Minibinder design against the putative N-acetyltransferase YsnE

The starting design, a helical minibinder of 92 residues, lay against YsnE from Eubacteriales mainly through its third and fourth helices and C-terminal tail. All structures and effects described here were computed, and none was confirmed by experiment.

Target sequence: MNYIVKRTTSEDVDFKFLEKQLDEELFQIYGEMQNNYSSHNTVRDLKTIIIYDDKKPIGCGCLKFLDCDLAEVKRVYVSLEYRNRGVAKIIVKEIEKLAIESNIKNIILQTGSRQKAAVNLYESMGYKLTENYGPYVNDNNSICMKKIV

Starting design: SELEILESLFDLLSDEDIKFTKEEIKEILEKLREIIKKMKDKKERKWAMSMLNKLSKEHDKGVSPEKMVTMLASFVEPLIQFETGKPEYNYQ

Here is the predicted structure of the unmutated complex.
């Protein structure tokens, strides 16, 4: 139970390492349905949480500000060996703390309909289904959820 | 093209060395409005216009240029996605 929480940005090399693992896993799940349209057009300094087991980065997540009262949880990932140990819940809780500290009242997120473990986690943390938003408005494979914090 | 304009705006909004005035933020908001009005997909246009209206109101209320730039970069990103591809998925 000696996980270390780091607050950083999405430019952190440890985040980029975890993000690459996430992208590889998402490609296996969604393949051609997910298209990387350009890494040059992705916000690069998102507020980011990294979880460590000692020196090893094992999980991450980001917070993206959409408006003064709304932020999005993005890029939540836990290394396979560390799943089902509560790490994702720790990540999301730390992101919620960042949001509250930034005066954000509403947190929104998207996950894939095939990712039932993620949906169950967010429901257990008080997230509720909401209308699809942003890039997901036409995506039948998206489940969007929202929490008032 | 609209895509080229959006990509140029994103580059400017993401450049840490560029500071924007309140007037320049207003010009960006108006430019985005014109681009969004031309969008063909009804659901994408509806969401984009709703978000633009929220950001415009925040600008009118005096939200700092620095905060506006952060939120505008976050907003322009999906507008580029509408022009080029498919959604980015999150995963646990």
């Amino acid at each position: 139970m000696n996980y270390i929480v780091k607050r950083t940005t999405s430019e952190d090399v440890d985040f980029k390492f975890l993000e690459k693992q996430l992208d590889e896993e998402l490609f296996q799940i969604y393949g051609e349905m997910q298209n990387n349209y350009s890494s040059h057009n992705t916000v690069r300094d998102l507020k980011t949480i990294i979880i460590y087991d000692d020196k090893k980065p094992i999980g991450c997540g980001c917070l993206k500000f959409l408006d003064c009262d709304l932020a999005e949880v993005k890029r939540v990932y836990v290394s396979l060996e560390y799943r089902n140990r509560g790490v994702a819940k720790i990540i999301v809780k730390e992101i919620e703390k960042l949001a509250i500290e930034s005066n954000i009242k509403n947190i929104i997120l998207q996950t894939g309909s095939r990712q039932k473990a993620a949906v169950n986690l967010y429901e257990s943390m008080g997230y509720k289904l909401t209308e699809n938003y942003g890039p997901y408005v036409n995506d039948n494979n998206s489940i969007c959820m929202k929490k008032i914090v | 093209s609209e895509l080229e304009i959006l990509e140029s705006l994103f580059d400017l909004l993401s450049d840490e060395d560029i500071k924007f005035t309140k007037e320049e933020i207003k010009e960006i908001l108006e430019k985005l409005r014109e681009i969004i009005k031309k969008m063909k997909d009804k659901k994408e246009r509806k969401w984009a216009m709703s978000m633009l209206n929220k950001l415009s109101k925040e600008h009118d209320k005096g939200v700092s240029p620095e905060k506006m730039v952060t939120m505008l970069a976050s907003f322009v990103e999906p507008l580029i996605q509408f022009e080029t591809g498919k959604p980015e998925y999150n995963y646990q």

Helix 4 ran past the target's Lys64 to Cys68 and Pro135, while the tail reached the target's Tyr30, Arg75 and Asp139. Each step edited the running best. Residues are the binder's unless assigned to the target.

Step 1. In p.Glu58Asp + p.Tyr89Phe, helix 3's Glu58 had lain against the target's Cys68 and like-charged Asp67, while Tyr89 had touched several target residues, including Tyr30 and Asp139. Computed binding held level. Asp58 kept the unfavorable charge pairing, and Phe89 retained only packing against the target's Asp139, a loss that was apparently tolerable or offset.

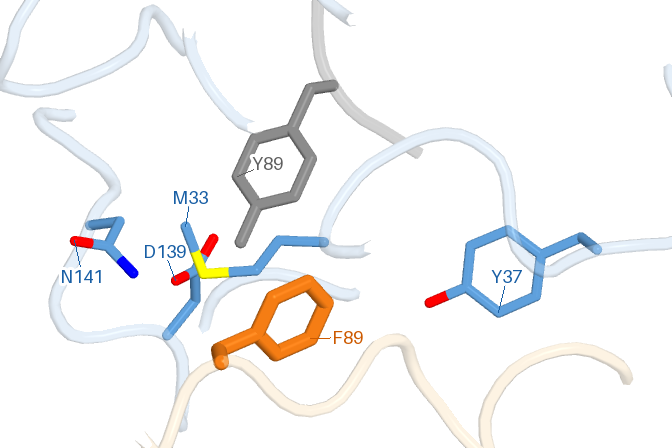
Close-up of p.Tyr89Phe (old side chain gray, overlaid on the new pose; new one orange) with the target's Met33, Tyr37, Asp139 and Asn141 in blue. Each close-up shows one of several predicted models, with close polar atoms joined by dashes; the text follows the consensus of the predictions, so the two can differ.

Step 2. Before p.Glu7Met + p.Glu88Met, Glu7 grazed the target's Asn41 and the tail's Glu88 formed a salt bridge with its Arg75. No change in binding was predicted. Met7 found no steady partner, while Met88 packed against the target's Tyr37 and Arg75, perhaps compensating for the bridge.

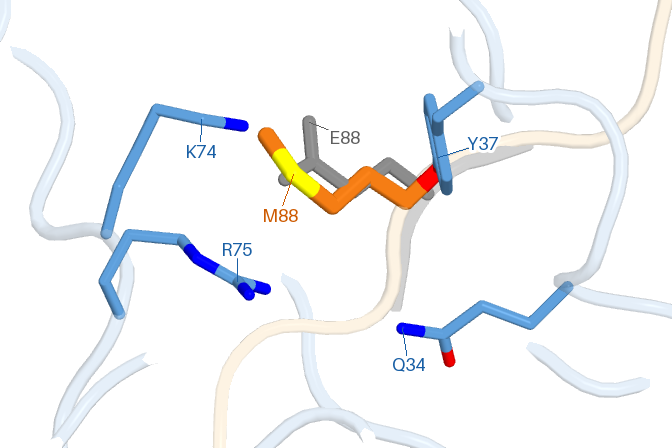
p.Glu88Met with the target's Tyr37, Lys74 and Arg75.

Step 3. The pair p.Lys43Phe + p.Asn90Leu replaced a helix 3 lysine resting on the target's Val137 and Asn138, and a tail asparagine with only glancing contacts. Computed binding went down sharply. The variant could not be placed reliably, so no contacts explained the loss.

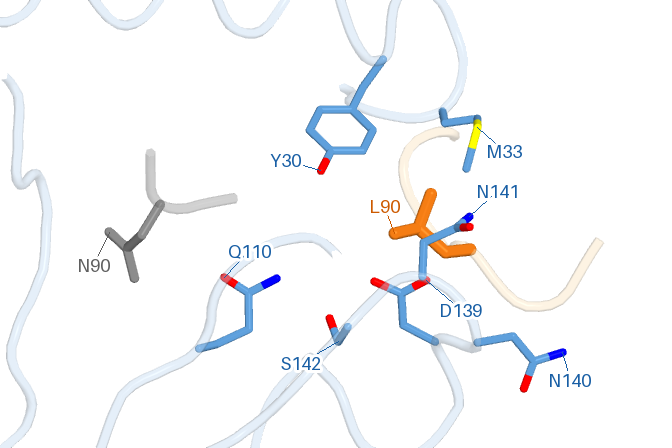
p.Asn90Leu, overlaid on the earlier pose, with the target's Tyr30, Gln110 and Asp139.

Step 4. With p.Phe82His + p.Glu88Ser, the edits fell on helix 4's contact with the target's Gly134 and Pro135, and on the bridge to its Arg75. They were expected to hurt badly, and the pose became uncertain. Step 2 had tolerated losing the bridge, which cast some suspicion on polar histidine at a nonpolar patch.

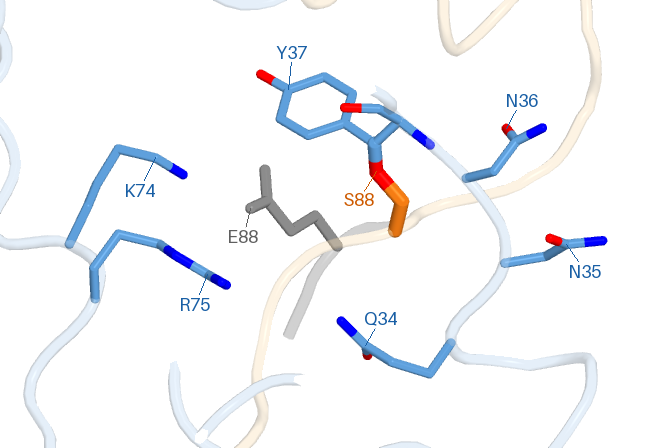
p.Glu88Ser with the target's Tyr37, Lys74 and Arg75.

Step 5. In p.Phe10Leu + p.Tyr89Phe, the tail edit returned alongside one in helix 1, where Phe10 covered the target's Asn41, Thr42 and Val43. Computed binding went down. Leu10 no longer reached the target's Val43, and Phe89 packed without its predecessor's hydrogen bonds. Since step 1 had tolerated Phe89, the smaller Leu10 was the likelier cause.

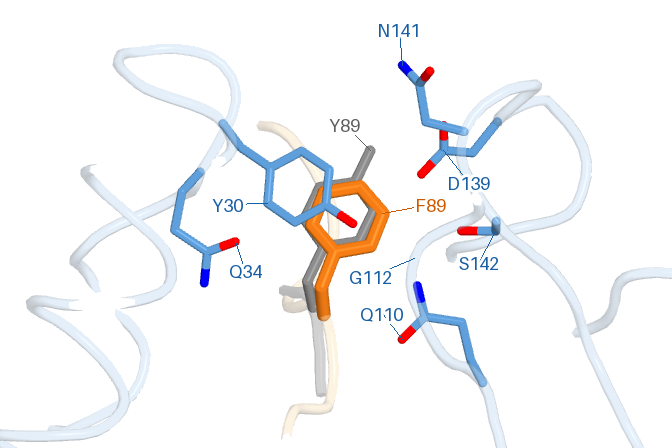
p.Tyr89Phe with the target's Tyr30, Asp139 and Asn141.

Step 6. Ahead of p.Asp41Glu + p.Glu44Gly, loop residue Asp41 hydrogen-bonded to the target's Asn138, and Glu44 brushed its Val137 and Asn138. Computed binding went far down. Glu41 kept the bond, but Trp47 lost the target's Val137. Glycine may have loosened helix 3, though its effect was not isolated.

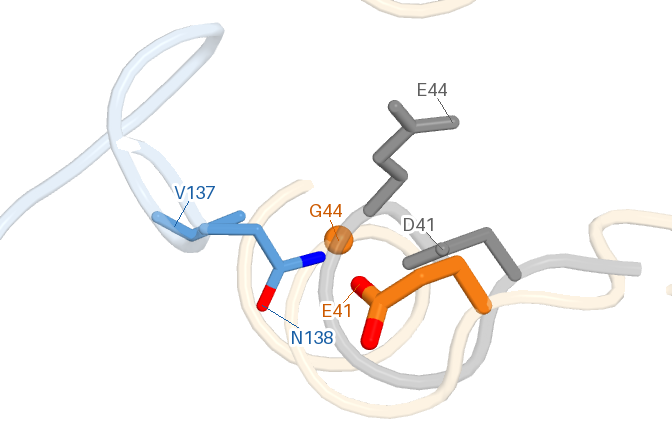
p.Asp41Glu + p.Glu44Gly with the target's Val137 and Asn138.

Step 7. Both edits of p.Ala73Val + p.Ser74Asn lay in helix 4, where Ala73 hardly reached the target's Val43 and Ser74 touched its Lys64 and bonded to its Phe65 backbone. Computed binding went up, making this the running best. Val73 packed against the target's Val43 and Asn74 preserved serine's contacts, so the pair plausibly filled a gap without sacrificing the hydrogen bond.

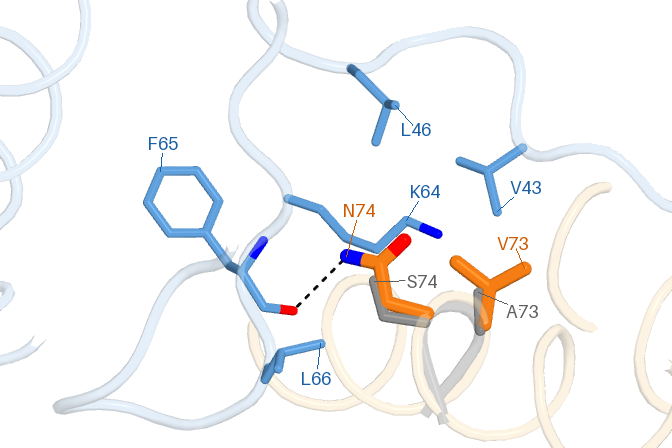
p.Ala73Val + p.Ser74Asn with the target's Val43, Lys64 and Phe65.

Step 8. For p.Met71Phe + p.Glu88Asp, the outgoing helix 4 methionine lay along the target's Leu66 to Cys68, and Glu88 by now bridged its Lys74 and Arg75. The pair was expected to help and was carried forward. Phe71 also reached the target's Phe65, whereas Asp88 had no steady contact in this model. Broader aromatic packing was a plausible, unproven reason.

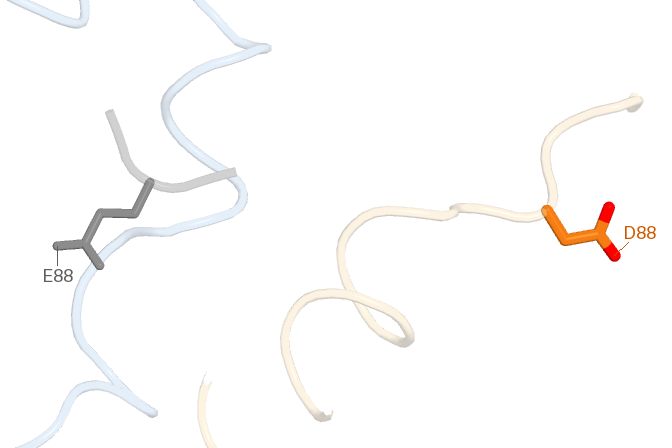
p.Glu88Asp, with the old binder overlaid on the new pose and no target residue near enough to draw.

Step 9. The edits p.Asp41Gln + p.Thr84Val replaced the hydrogen-bond partner of the target's Asn138 and a helix 4 threonine without steady contacts. Computed binding stayed about the same. Gln41 lost the bond while Val84 met the target's Tyr37, possibly an even trade.

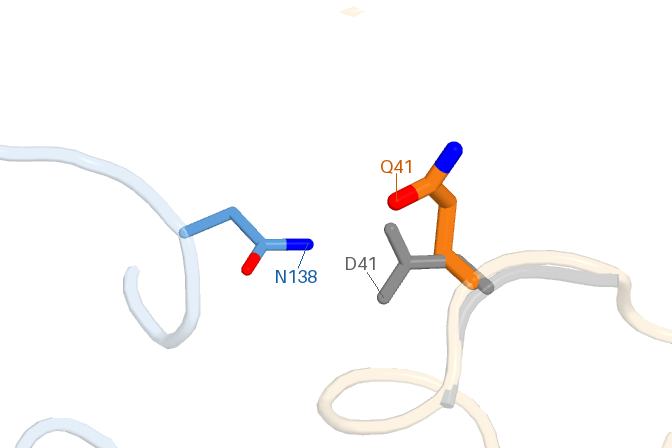
p.Asp41Gln with the target's Asn138.

Step 10. Before p.Phe82Ile + p.Asn90Gly, Phe82 sat on the target's Gly134 and Pro135, and Asn90 had no stable partner. Computed binding went up, and this became the running best. Ile82 kept both contacts, Gly90 made only faint ones, and Tyr91 gained the target's Val76. Glycine's flexibility may have let the tail settle, but either edit could have contributed.

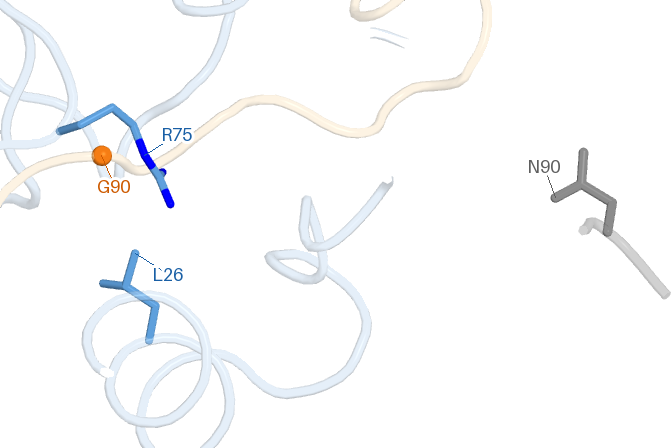
p.Asn90Gly, with the old binder overlaid on the new pose, beside the target's Leu26 and Arg75.

Step 11. In p.Thr70Met + p.Phe71Arg, Thr70 had skimmed the target's Phe65, while Phe71 had spanned its Phe65 to Cys68. The pair was expected to hurt severely. Met70 packed against the target's Phe65, but Arg71 lost that residue and Leu66, and Val73 left its Val43. A charged side chain probably suited this hydrophobic stretch poorly.

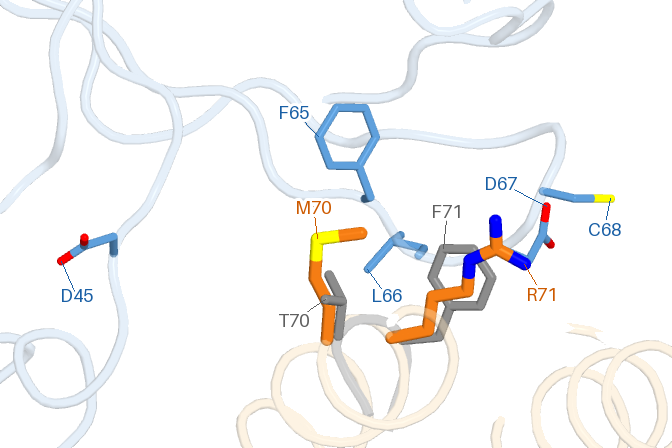
p.Thr70Met + p.Phe71Arg with the target's Phe65 to Cys68.

Step 12. The pair p.Lys31Thr + p.Tyr89Arg changed a helix 2 lysine lacking steady contacts and the tyrosine touching the target's Tyr30, Gln34 and Asp139. Computed binding barely moved. Thr31 stayed clear, while Arg89 packed against the first two and formed a salt bridge with the third, apparently a fair substitute.

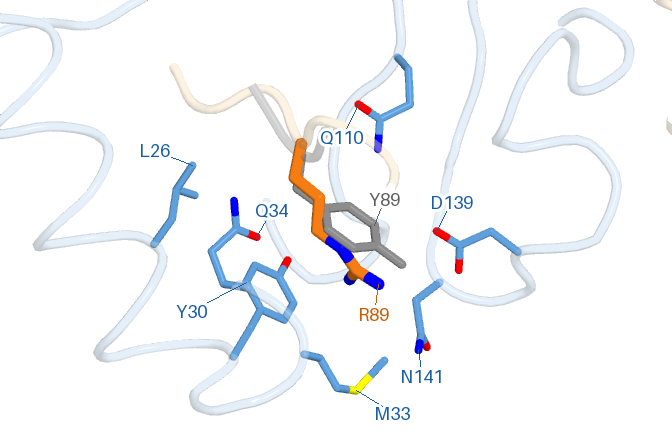
p.Tyr89Arg with the target's Tyr30, Gln34 and Asp139.

Step 13. With p.Ser8Val + p.Tyr91Gly, an unengaged helix 1 serine was replaced along with the tyrosine on the target's Val76. The predicted effect was neutral. Val8 found no partner and Gly91 only grazed the target, suggesting that the ring's contact was dispensable.

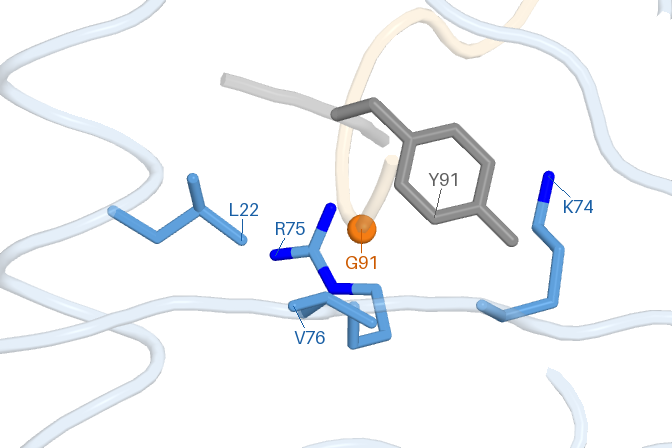
p.Tyr91Gly, with the old binder overlaid on the new pose, beside the target's Leu22 and Val76.

Step 14. Prior to p.Phe10His + p.Glu77Met, both residues touched the target's Val43, and helix 4's Glu77 also bridged its Lys64. Computed binding went down. His10 lost steady contact, and Met77 gave up the bridge and met the target's Tyr37 instead. Either loss could have been responsible.

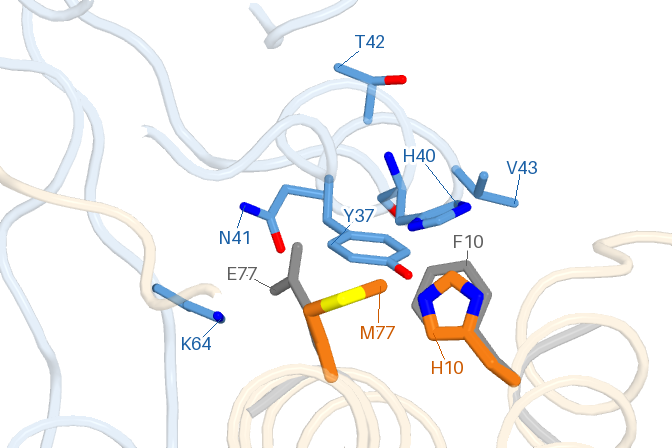
p.Phe10His + p.Glu77Met with the target's Tyr37, Val43 and Lys64.

Step 15. In p.Glu16Pro + p.Gln92Asn, loop residue Glu16 had no steady contact and the terminal Gln92 only fleeting ones. Computed binding was essentially unchanged. Pro16 stayed clear, and Asn92 hydrogen-bonded to the target's Glu25, probably worth little at a mobile chain end.

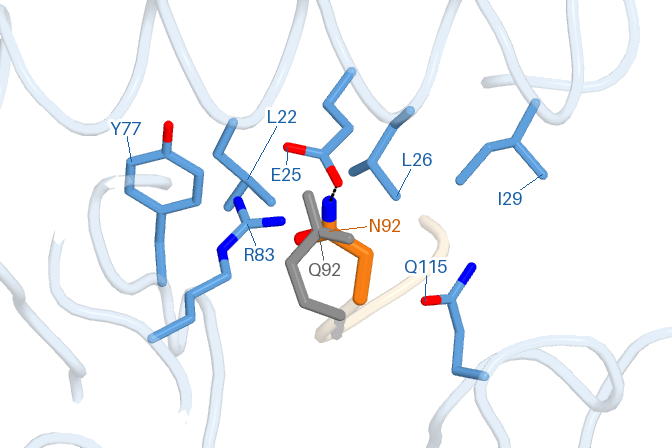
p.Gln92Asn with the target's Glu25, Leu26 and Ile29.

Step 16. The edits p.Asp41Ile + p.Asn74Met replaced the side chains bonding to the target's Asn138 and Phe65 backbone. Computed binding went down steeply, leaving no dependable pose. Neither new side chain could supply those bonds. As step 9 had tolerated losing the first, position 74 was the stronger suspect.

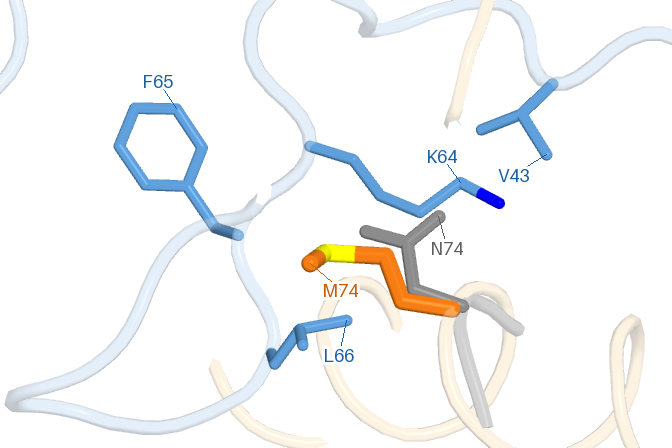
p.Asn74Met, overlaid on the earlier pose, with the target's Lys64 and Phe65.

Step 17. In p.Phe71Met + p.Gln81Trp, the ring along the target's Phe65 to Cys68 reverted to methionine, and a helix 4 glutamine on its Pro135 was enlarged. This was expected to hurt. Met71 lost the target's Phe65, mirroring step 8. Trp81 added the target's Tyr37, but its neighbors lost contacts, so crowding may also have mattered.

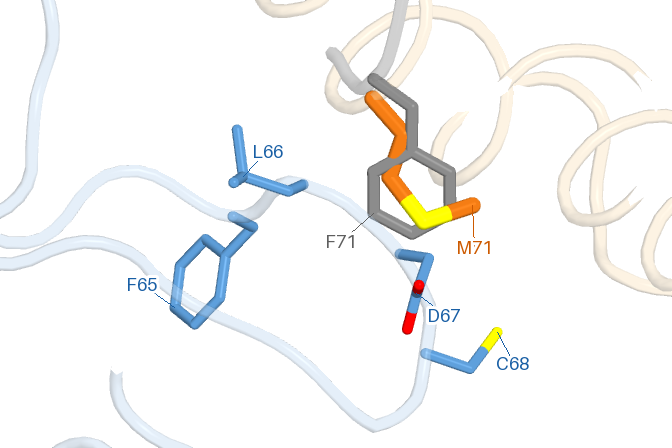
p.Phe71Met with the target's Phe65 to Cys68.

Step 18. Before p.Glu58Leu + p.Val73Trp, Glu58 lay near the target's Asp67 and bonded to its Cys68 backbone, while Val73 touched its Val43. Computed binding went down. Leu58 removed both the charge repulsion and the bond. Trp73 met the target's Arg44 and Leu46 instead, and Phe10 lost its contacts, suggesting that tryptophan was too bulky.

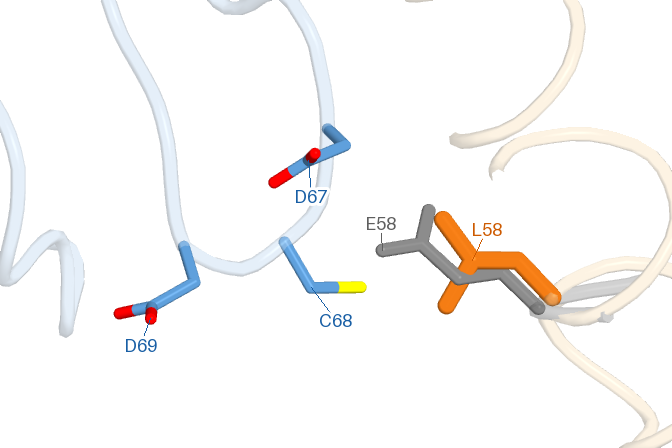
p.Glu58Leu with the target's Asp67, Cys68 and Asp69.

The best design came from step 10 and carried p.Met71Phe + p.Ala73Val + p.Ser74Asn + p.Phe82Ile + p.Glu88Asp + p.Asn90Gly. Its computed binding was far above the start's, with a confidently modelled interface in which Asp88 did bridge the target's Lys74 and Arg75.

Final design: SELEILESLFDLLSDEDIKFTKEEIKEILEKLREIIKKMKDKKERKWAMSMLNKLSKEHDKGVSPEKMVTFLVNFVEPLIQIETGKPDYGYQ

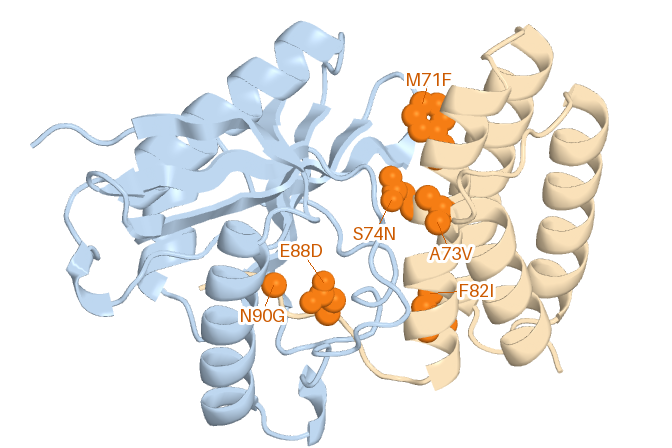
The final complex, with the target pale blue, the binder pale orange and side chains differing from the start as orange spheres.

Although paired edits left individual roles inferred, the predictions favored an interface carried by helix 4. That meant an aromatic ring at 71 along the target's Phe65 to Cys68, a compact hydrophobe at 73 on its Val43, and a small polar residue at 74 bonding to its Phe65 backbone. It also meant an acid at 77 facing the target's Lys64 and a nonpolar residue at 82 over its Gly134 and Pro135.

Beyond that helix, the predictions favored keeping Phe10 beside the target's Val43 and an acid at 58 bonding to its Cys68 backbone. The tail was more permissive, accepting glycine at 90 and varied side chains at 88, 89, 91 and 92. They argued against arginine at 71, bulk at 73, 74 or 81, histidine at 10 or 82, and glycine at 44 within helix 3.